Editing a minibinder against a Copia-like domain protein

The target is the Retrotransposon Copia-like N-terminal domain-containing protein from rosids.

Target sequence, possibly a single domain: MSGGEDLPKKPTAPKDTFSSETDSSTSPFYLHHSDSPGIVLVTQPLTGDNYPSWNRAMTMALEAKNKLGFVDGTINEPTSNSTLFTIWSRCNSMVLSWILNALSKDIANSVVFMKTACNVWINLKDRFSQFNAPWIFEI

Starting binder sequence: DSEEDVAILRKMGFDVEDLYDLFEMVEEFDDPEETADVIDLLIQVAELEVEEAEAAEENGEEPNITPDDVDDLEELIAELKAKRAELQ

Computed backbone of the complex, before any changes:
């Protein structure tokens, strides 16, 4: 019985940006069937002026997917020859694709060759969190 | 190497449900060699959890996991080993 009983678990709701779909798994390495590299997690892509709101929305989305650890330094890259690297790499690639899909075209192109979601996350923070706009974020 | 990988997974505090979730995920892998390697890793983690619980009981200490969790881990180990044998 692949995919369960085909109970209507198919996404009938237009929400996958912040959802309760993380309710059945607590493992940061688990990739749900609905997780796809093409998913758009935030409604507003990162531009130069919106980092605080983008960062908050993206952080909440990654927490809901139990994937924040791939960008905040709590899940470190294993050695490249290890078995755990196989699992980690699939998750890292998924998170990286979600971040790239959440960036404006010019910003995405500037980080497209970086290999880890964590490095991209840090790069974006370093570049865009340093603006002292009047509406400056508290993070 | 597998000792480092096991230590990482155990440090993360995976419970029985987490290990079953990883087992389900690995069954979707296309590469039998990758599948076998991950299954071996999961067996090692699960076996070590059981061994620590058994050692704690032998020493009169309170185990980190419940007897129900030990039973579930032993079932998981049996399932993992059965799947591993299919990949030989």
């Amino acid at each position: 019985m692949s995919g369960g009983e085909d109970l209507p678990k198919k996404p009938t709701a237009p929400k996958d940006t912040f959802s309760s779909e993380t309710d059945s798994s607590t493992s940061p390495f688990y990739l749900h069937h609905s997780d796809s590299p093409g998913i758009v997690l935030v409604t507003q892509p990162l531009t130069g002026d919106n980092y605080p709101s983008w960062n908050r929305a993206m952080t909440m989305a990654l927490e809901a997917k139990n994937k924040l650890g791939f960008v905040d330094g709590t899940i470190n890259e294993p050695t490249s020859n290890s078995t755990l690297f196989t699992i980690w790499s699939r998750c890292n690639s998924m998170v990286l694709s979600w971040i790239l899909n959440a960036l404006s075209k010019d910003i995405a192109n500037s980080v497209v060759f970086m290999k880890t979601a964590c490095n991209v996350w840090i790069n974006l923070k370093d570049r865009f969190s340093q603006f002292n706009a009047p509406w400056i974020f508290e993070i | 190497d597998s000792e480092e990988d096991v230590a990482i997974l155990r440090k993360m505090g995976f419970d029985v449900e987490d290990l079953y979730d990883l087992f389900e995920m690995v069954e979707e892998f296309d590469d039998p060699e990758e599948t076998a390697d991950v299954i071996d890793l999961l067996i090692q983690v699960a076996e070590l959890e059981v061994e620590e619980a058994e050692a704690a009981e032998e020493n009169g200490e309170e185990p980190n996991i419940t007897p129900d969790d030990v039973d579930d881990l032993e079932e998981l180990i049996a399932e993992l080993k059965a799947k591993r044998a299919e990949l030989q």

All structures and binding changes described here are computed predictions, not measurements.

Step 1 makes four edits to the binder: M to Y at position 12, D to Q at position 18, F to Y at position 29 and I to Y at position 65. Their predicted effect is that binding gets stronger. In helix 1, Y12 lies against target F29 and I75, as the methionine did. In helix 2, Q18 trades a hydrogen bond to the backbone of target S27 for contact along S25, T26 and S27. Of the binder's edited loop residues, Y29 keeps a ring against target R90, while position 65 stays out of the interface. No single edit can take the credit. This variant becomes the reference, the best design so far, on which new edits are made and judged.

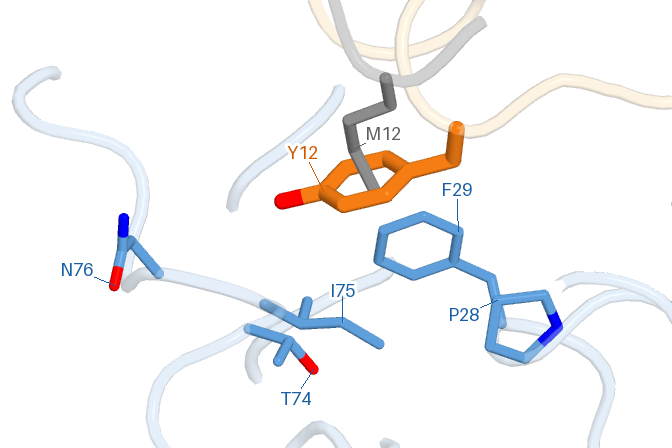
M to Y at position 12, with the old side chain in gray, the new one in orange, and target P28, F29, T74, I75 and N76 in blue. In every panel, a dashed line is a polar contact in that particular model; the text goes by what most predictions agree on, which may be fewer bonds.

Step 2 is D to T at position 40, and predicted binding is improved. Neither residue at this helix 3 site holds a contact with the target. Elsewhere, binder E17 and Y20 reach target K10, and binder Q18 forms a hydrogen bond to the backbone of target S25. Any benefit of removing the negative charge therefore seems indirect. T40 joins the reference.

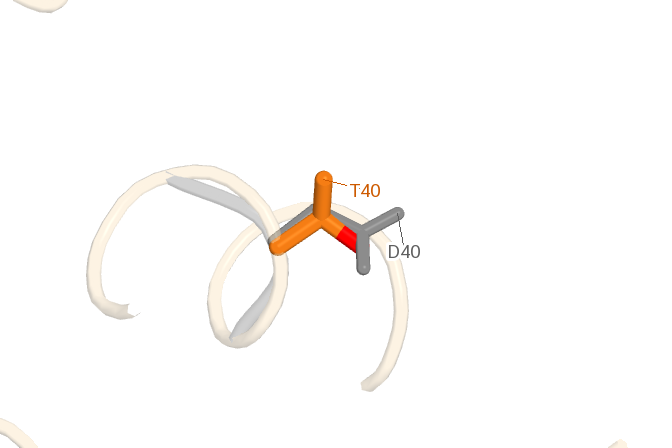
D to T at position 40, with the old binder laid onto the new pose and no target residue near enough to draw.

Step 3 puts E to D at position 27 into the reference, which is predicted to loosen binding. This helix 2 side chain keeps its charge and gets shorter, with no lasting target contact in either form. Binder E17 leaves target K10 and binder L22 leaves target Y30, although binder M25 and D37 pick up target F29 and T83, respectively. These mixed changes do not clearly explain the loss. The edit is dropped.

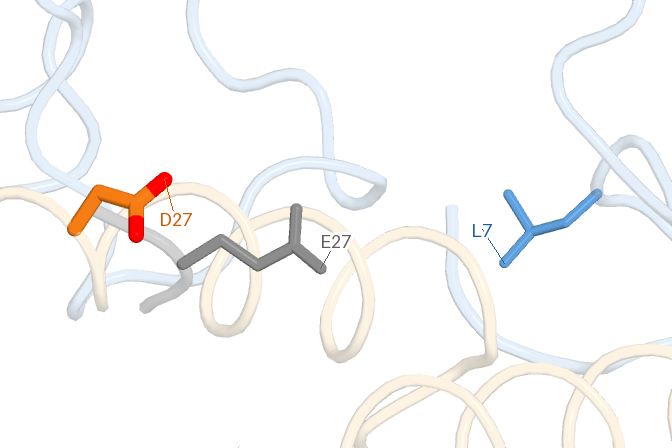
E to D at position 27, shown with target L7.

In step 4, with Y to I at position 29, the modelled interaction is undermined. The binder's tyrosine rests against target R90, whereas isoleucine only grazes target T86. Binder Q18 also loses its hydrogen bond to target S25. An aromatic ring offers a broad face to the flat, charged end of an arginine, which a short branched side chain probably cannot match. The reference keeps Y29.

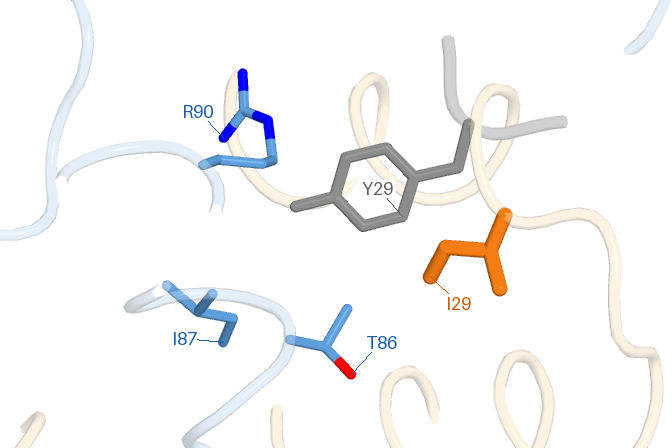
Y to I at position 29, beside target T86, I87 and R90.

Step 5 is L to F at position 9, and engagement with the target is expected to fade sharply. From helix 1, binder L9 meets target F29 and L84, but with phenylalanine the binder can no longer be placed reliably. Both side chains are hydrophobic, so the difficulty may be fitting a larger, rigid ring into a space that suits leucine. L9 stays.

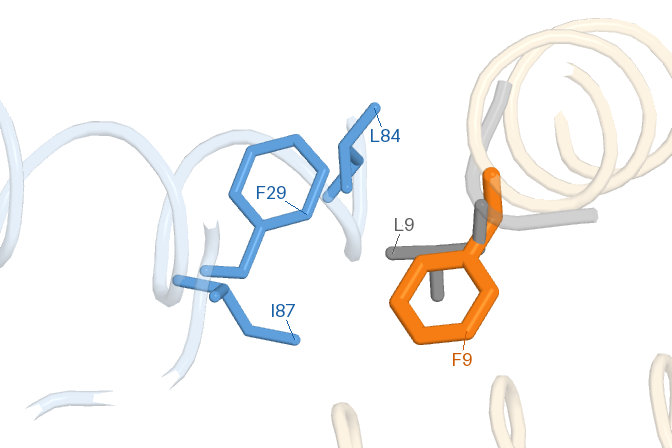
L to F at position 9, with target F29, L84 and I87.

Step 6 is Y to L at position 20, whose predicted effect is that binding gets much weaker. In the reference, this helix 2 tyrosine lies along target P8, K9, K10 and P11. The leucine variant has no dependable bound structure from which to read new contacts. Aromatic rings pair well with prolines and the carbon chains of lysines, and leucine may cover that stretch poorly. The edit is set aside.

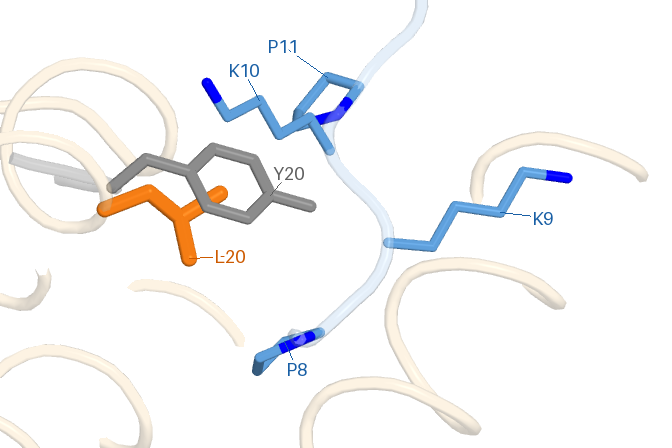
Y to L at position 20, alongside target P8, K9, K10 and P11.

Step 7 combines L to M at position 22, D to Y at position 37, V to N at position 38 and L to I at position 76. Predicted binding is severely impaired. In the reference, binder L22 contacts target S27, F29 and Y30, and binder V38 contacts target T83, T86 and I87. Binder D37 only brushes target T83, and binder L76, in helix 4, has no regular target partner. How the variant would dock is uncertain. A polar asparagine in place of the well-packed valine is a plausible cause, but the effects cannot be separated. None of the four is kept.

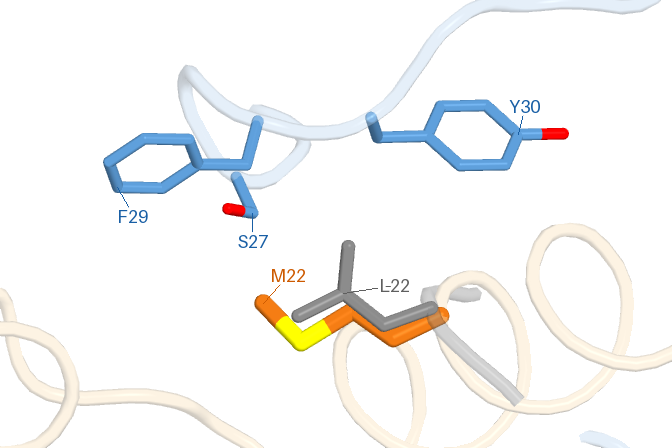
L to M at position 22, with the variant laid onto the earlier pose beside target S27, F29 and Y30.

Step 8 builds L to W at position 41 into the reference and is expected to loosen binding greatly. The leucine, in helix 3, sits against target T83 and L84. No convincing complex emerges with tryptophan, which suggests that its double ring is too bulky where the two helices meet. L41 is retained.

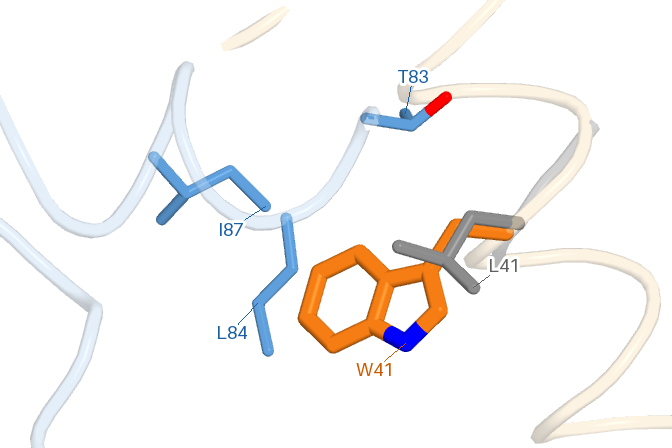
L to W at position 41, with the variant laid onto the earlier pose beside target T83, L84 and I87.

In step 9, with E to Q at position 27, the computed interaction is essentially undisturbed. The position still has no stable target contact, though binder Y20 loses touch with target K10. Glutamine keeps the length of glutamate without its charge, while the aspartate of step 3 does the reverse, so length may matter more than charge here. With nothing gained, the reference keeps E27.

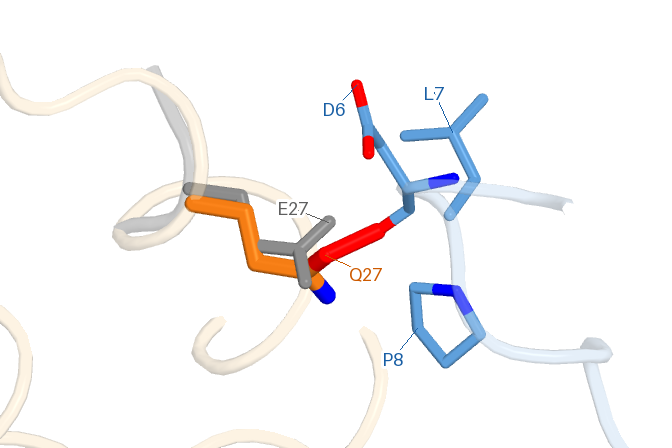
E to Q at position 27, shown with target D6, L7 and P8.

Step 10 is V to Y at position 38, and modelled engagement falls away steeply. The small valine in helix 3 fits against target T83, T86 and I87, while the tyrosine variant finds no trustworthy placement. Crowding is a reasonable inference. Taken with the asparagine in step 7, this suggests a site suited to something both compact and nonpolar. V38 remains.

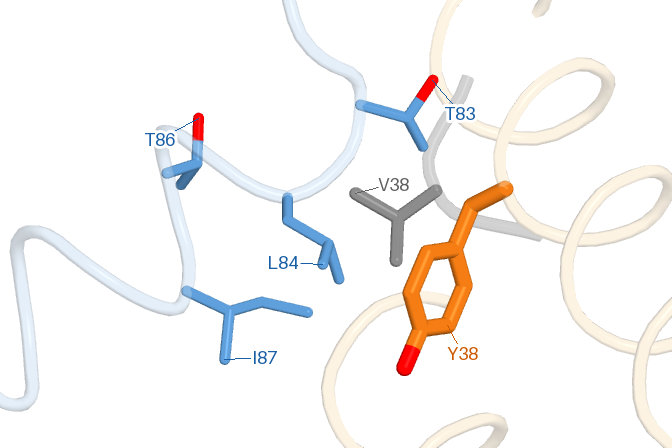
V to Y at position 38, with target T83, L84, T86 and I87.

Step 11 is E to Q at position 33, and the predicted effect is that binding gets stronger. This helix 3 position makes no persistent target contact before or after, but the binder shifts on the target. Binder Q18 gains a hydrogen bond to the backbone of target T26, while binder E17 and Y20 release target K10, and Y20 also leaves target P11. Removing a charge from a very acidic binder may help, though the contacts do not establish why. Q33 is carried forward.

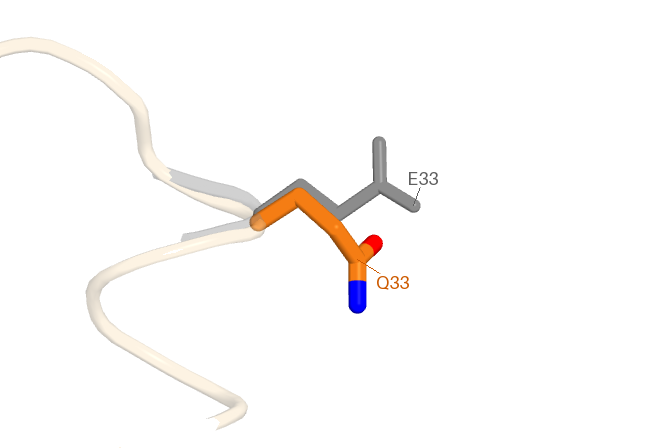
E to Q at position 33, with the old binder laid onto the new pose and no target residue near enough to draw.

Step 12 is F to K at position 14, and the variant's modelled binding is improved. The phenylalanine, in the loop after helix 1, touches target S27 and F29, whereas lysine holds no contact. The binder settles differently: its M25 reaches target I87, its L9 leaves target L84, and its Q18 loses the hydrogen bond to target T26. Giving up an aromatic contact may let the rest of the surface seat better. K14 enters the reference.

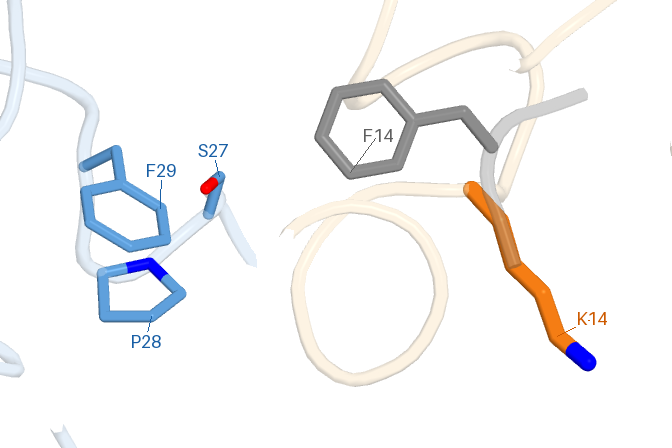
F to K at position 14, near target S27, P28 and F29.

Step 13 introduces L to F at position 22, M to A at position 25, L to M at position 41 and E to Y at position 75. Together they are predicted to loosen binding greatly. In a shifted pose, binder F22 keeps target F29 and adds I87, but gives up S27 and Y30. Where binder M25 spans target F29, Y30, L31 and I87, alanine reaches only Y30. Binder M41 merely skims target T83 and L84, and position 75 loses a faint contact with target P8. Thinner hydrophobic packing probably explains the result, although no one edit is isolated. All four are discarded.

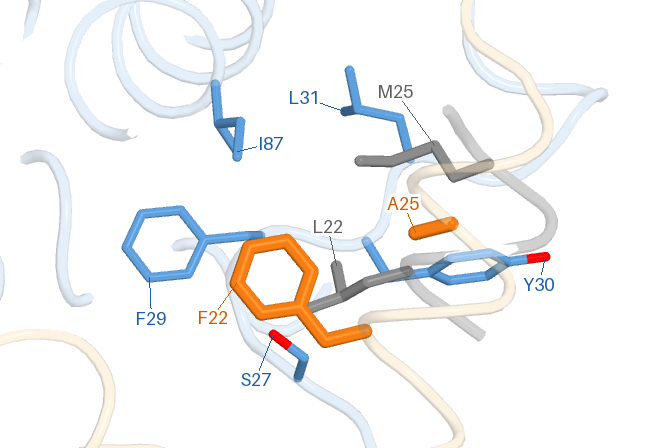
L to F at position 22 and M to A at position 25, with target S27, F29, Y30, L31 and I87.

In step 14, D to E at position 72 leaves the predicted interaction about as it was. The longer side chain keeps the negative charge, and neither version engages the target from helix 4. The pose moves without gaining or losing contacts, as fits a position outside the interface. The reference is unchanged.

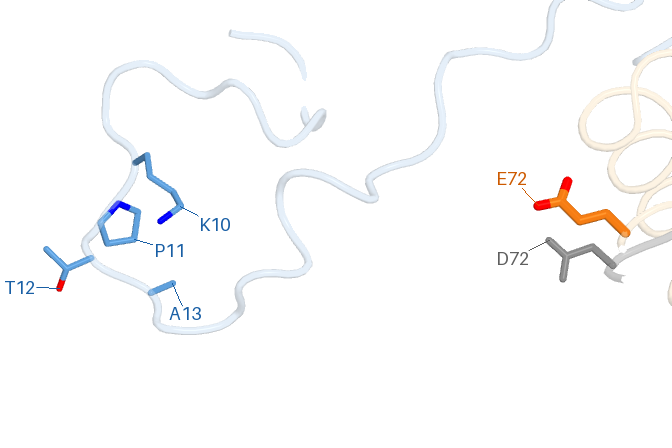
D to E at position 72, shown with target K10, P11, T12 and A13.

Step 15 is M to Y at position 25, and engagement is expected to fade drastically. The methionine links the target loop at F29, Y30 and L31 to the target helix at I87. With tyrosine, the bound arrangement is unresolved. A flexible chain can presumably follow this uneven surface where a stiff ring cannot, and the alanine of step 13 seems too short to span it. M25 stays.

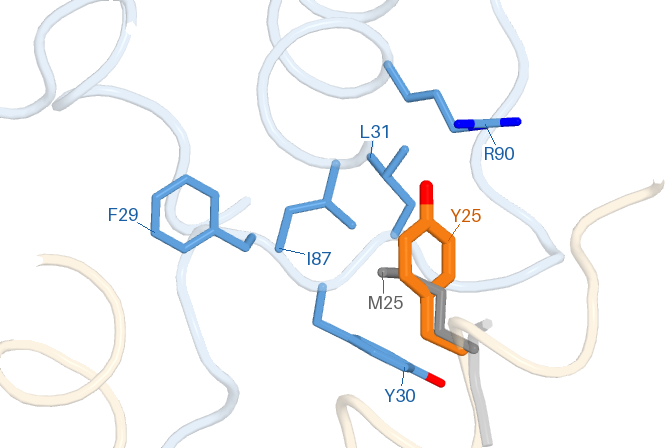
M to Y at position 25, with the variant laid onto the earlier pose beside target F29, Y30, L31, I87 and R90.

Step 16 is Y to R at position 29, and the expected effect is that binding gets weaker. The binder's tyrosine contacts target I87 and R90. Arginine keeps only R90, placing one positive charge beside another. The binder shifts and gains contacts with target P78, T79 and L84, but its Y12, M25 and E34 part from target F29, I87 and T86, respectively. Repulsion probably contributes, and together with step 4 this points to a preference for an aromatic ring. Y29 is kept.

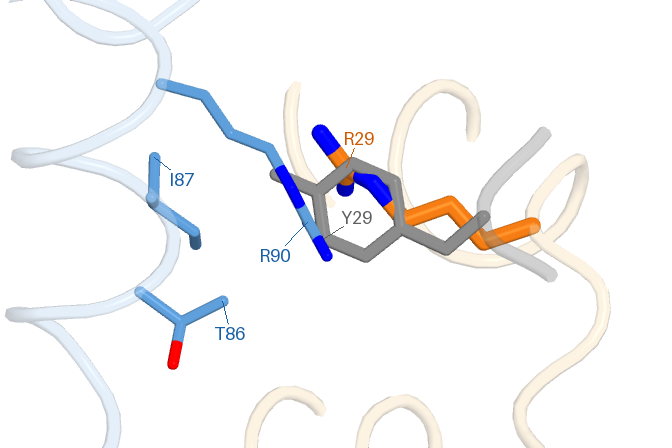
Y to R at position 29, beside target T86, I87 and R90.

Step 17 is D to N at position 68, and computed binding is roughly unchanged. Neither side chain at this helix 4 site stays in touch with the target. The pose moves, with binder E4, I8 and L9 gaining target T79, P78 and L84, respectively, while binder Y12 loses target F29 and binder M25 and Y29 lose target I87. Much the same exchange occurs in step 16, which supports tracing that step's loss to the arginine itself. The edit is not adopted.

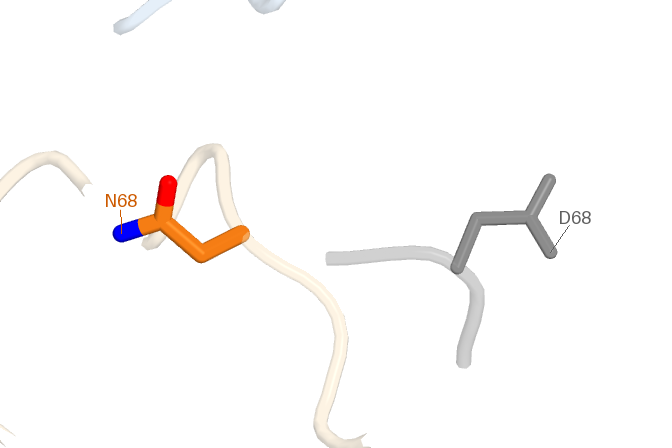
D to N at position 68, with the old binder laid onto the new pose and no target residue near enough to draw.

Step 18 puts D to T at position 5 into the reference, which is predicted to loosen binding sharply. From helix 1, the aspartate forms hydrogen bonds to target S82 and to the backbone of T83 and L84. Threonine still touches target L84, but the hydrogen bonds vanish and the binder shifts. The start of a helix exposes backbone NH groups that suit a carboxylate, so D5 probably caps the target helix in a way that neutral threonine does not. D5 is retained.

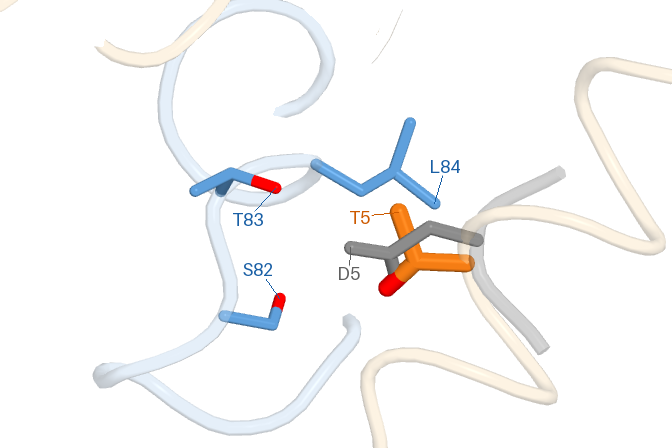
D to T at position 5, with target S82, T83 and L84.

The best design overall is the reference reached in step 12, carrying Y12, K14, Q18, Y29, Q33, T40 and Y65. It is predicted to bind far better than the starting design, and its interface is modelled with confidence.

Final binder sequence: DSEEDVAILRKYGKDVEQLYDLFEMVEEYDDPQETADVITLLIQVAELEVEEAEAAEENGEEPNYTPDDVDDLEELIAELKAKRAELQ

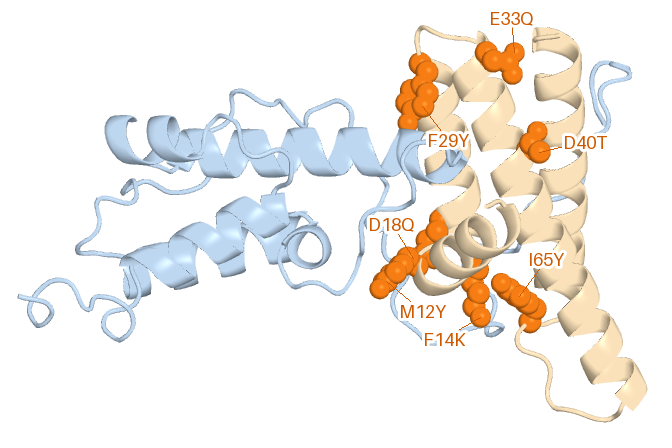
The whole final complex, with the target in pale blue, the binder in pale orange and the side chains that differ from the start as orange spheres.

The predictions favor a binder that covers both the target loop from S25 to L31 and the target helix from T83 to R90 with moderately sized hydrophobic side chains. Binder I8, L9 and L22 gather around target F29, a flexible M25 bridges loop and helix, and a compact V38 and L41 sit against the helix. Larger aromatic residues at positions 9, 25, 38 and 41 are the clearest thing to avoid, since each alone greatly weakens predicted binding.

Around that center, the predictions favor aspartate at position 5 for hydrogen bonds to the start of the target helix. At position 29 they favor an aromatic ring facing target R90 over a branched or positively charged side chain, and binder E34 forms a salt bridge with the same arginine. Binder Y12 and Q18 add hydrogen bonds to the backbone of target T74 and S25, though neither is tested alone. Tyrosine is also preferred to leucine at position 20, even though its contacts do not persist in the final interface.

Outside the direct contacts, K14, Q33 and T40 each improve predicted binding, while conservative edits at positions 68 and 72 make little difference. The favored approach is to preserve the close-fitting center and its polar anchors, and to look for gains in nearby residues that may alter how the binder sits.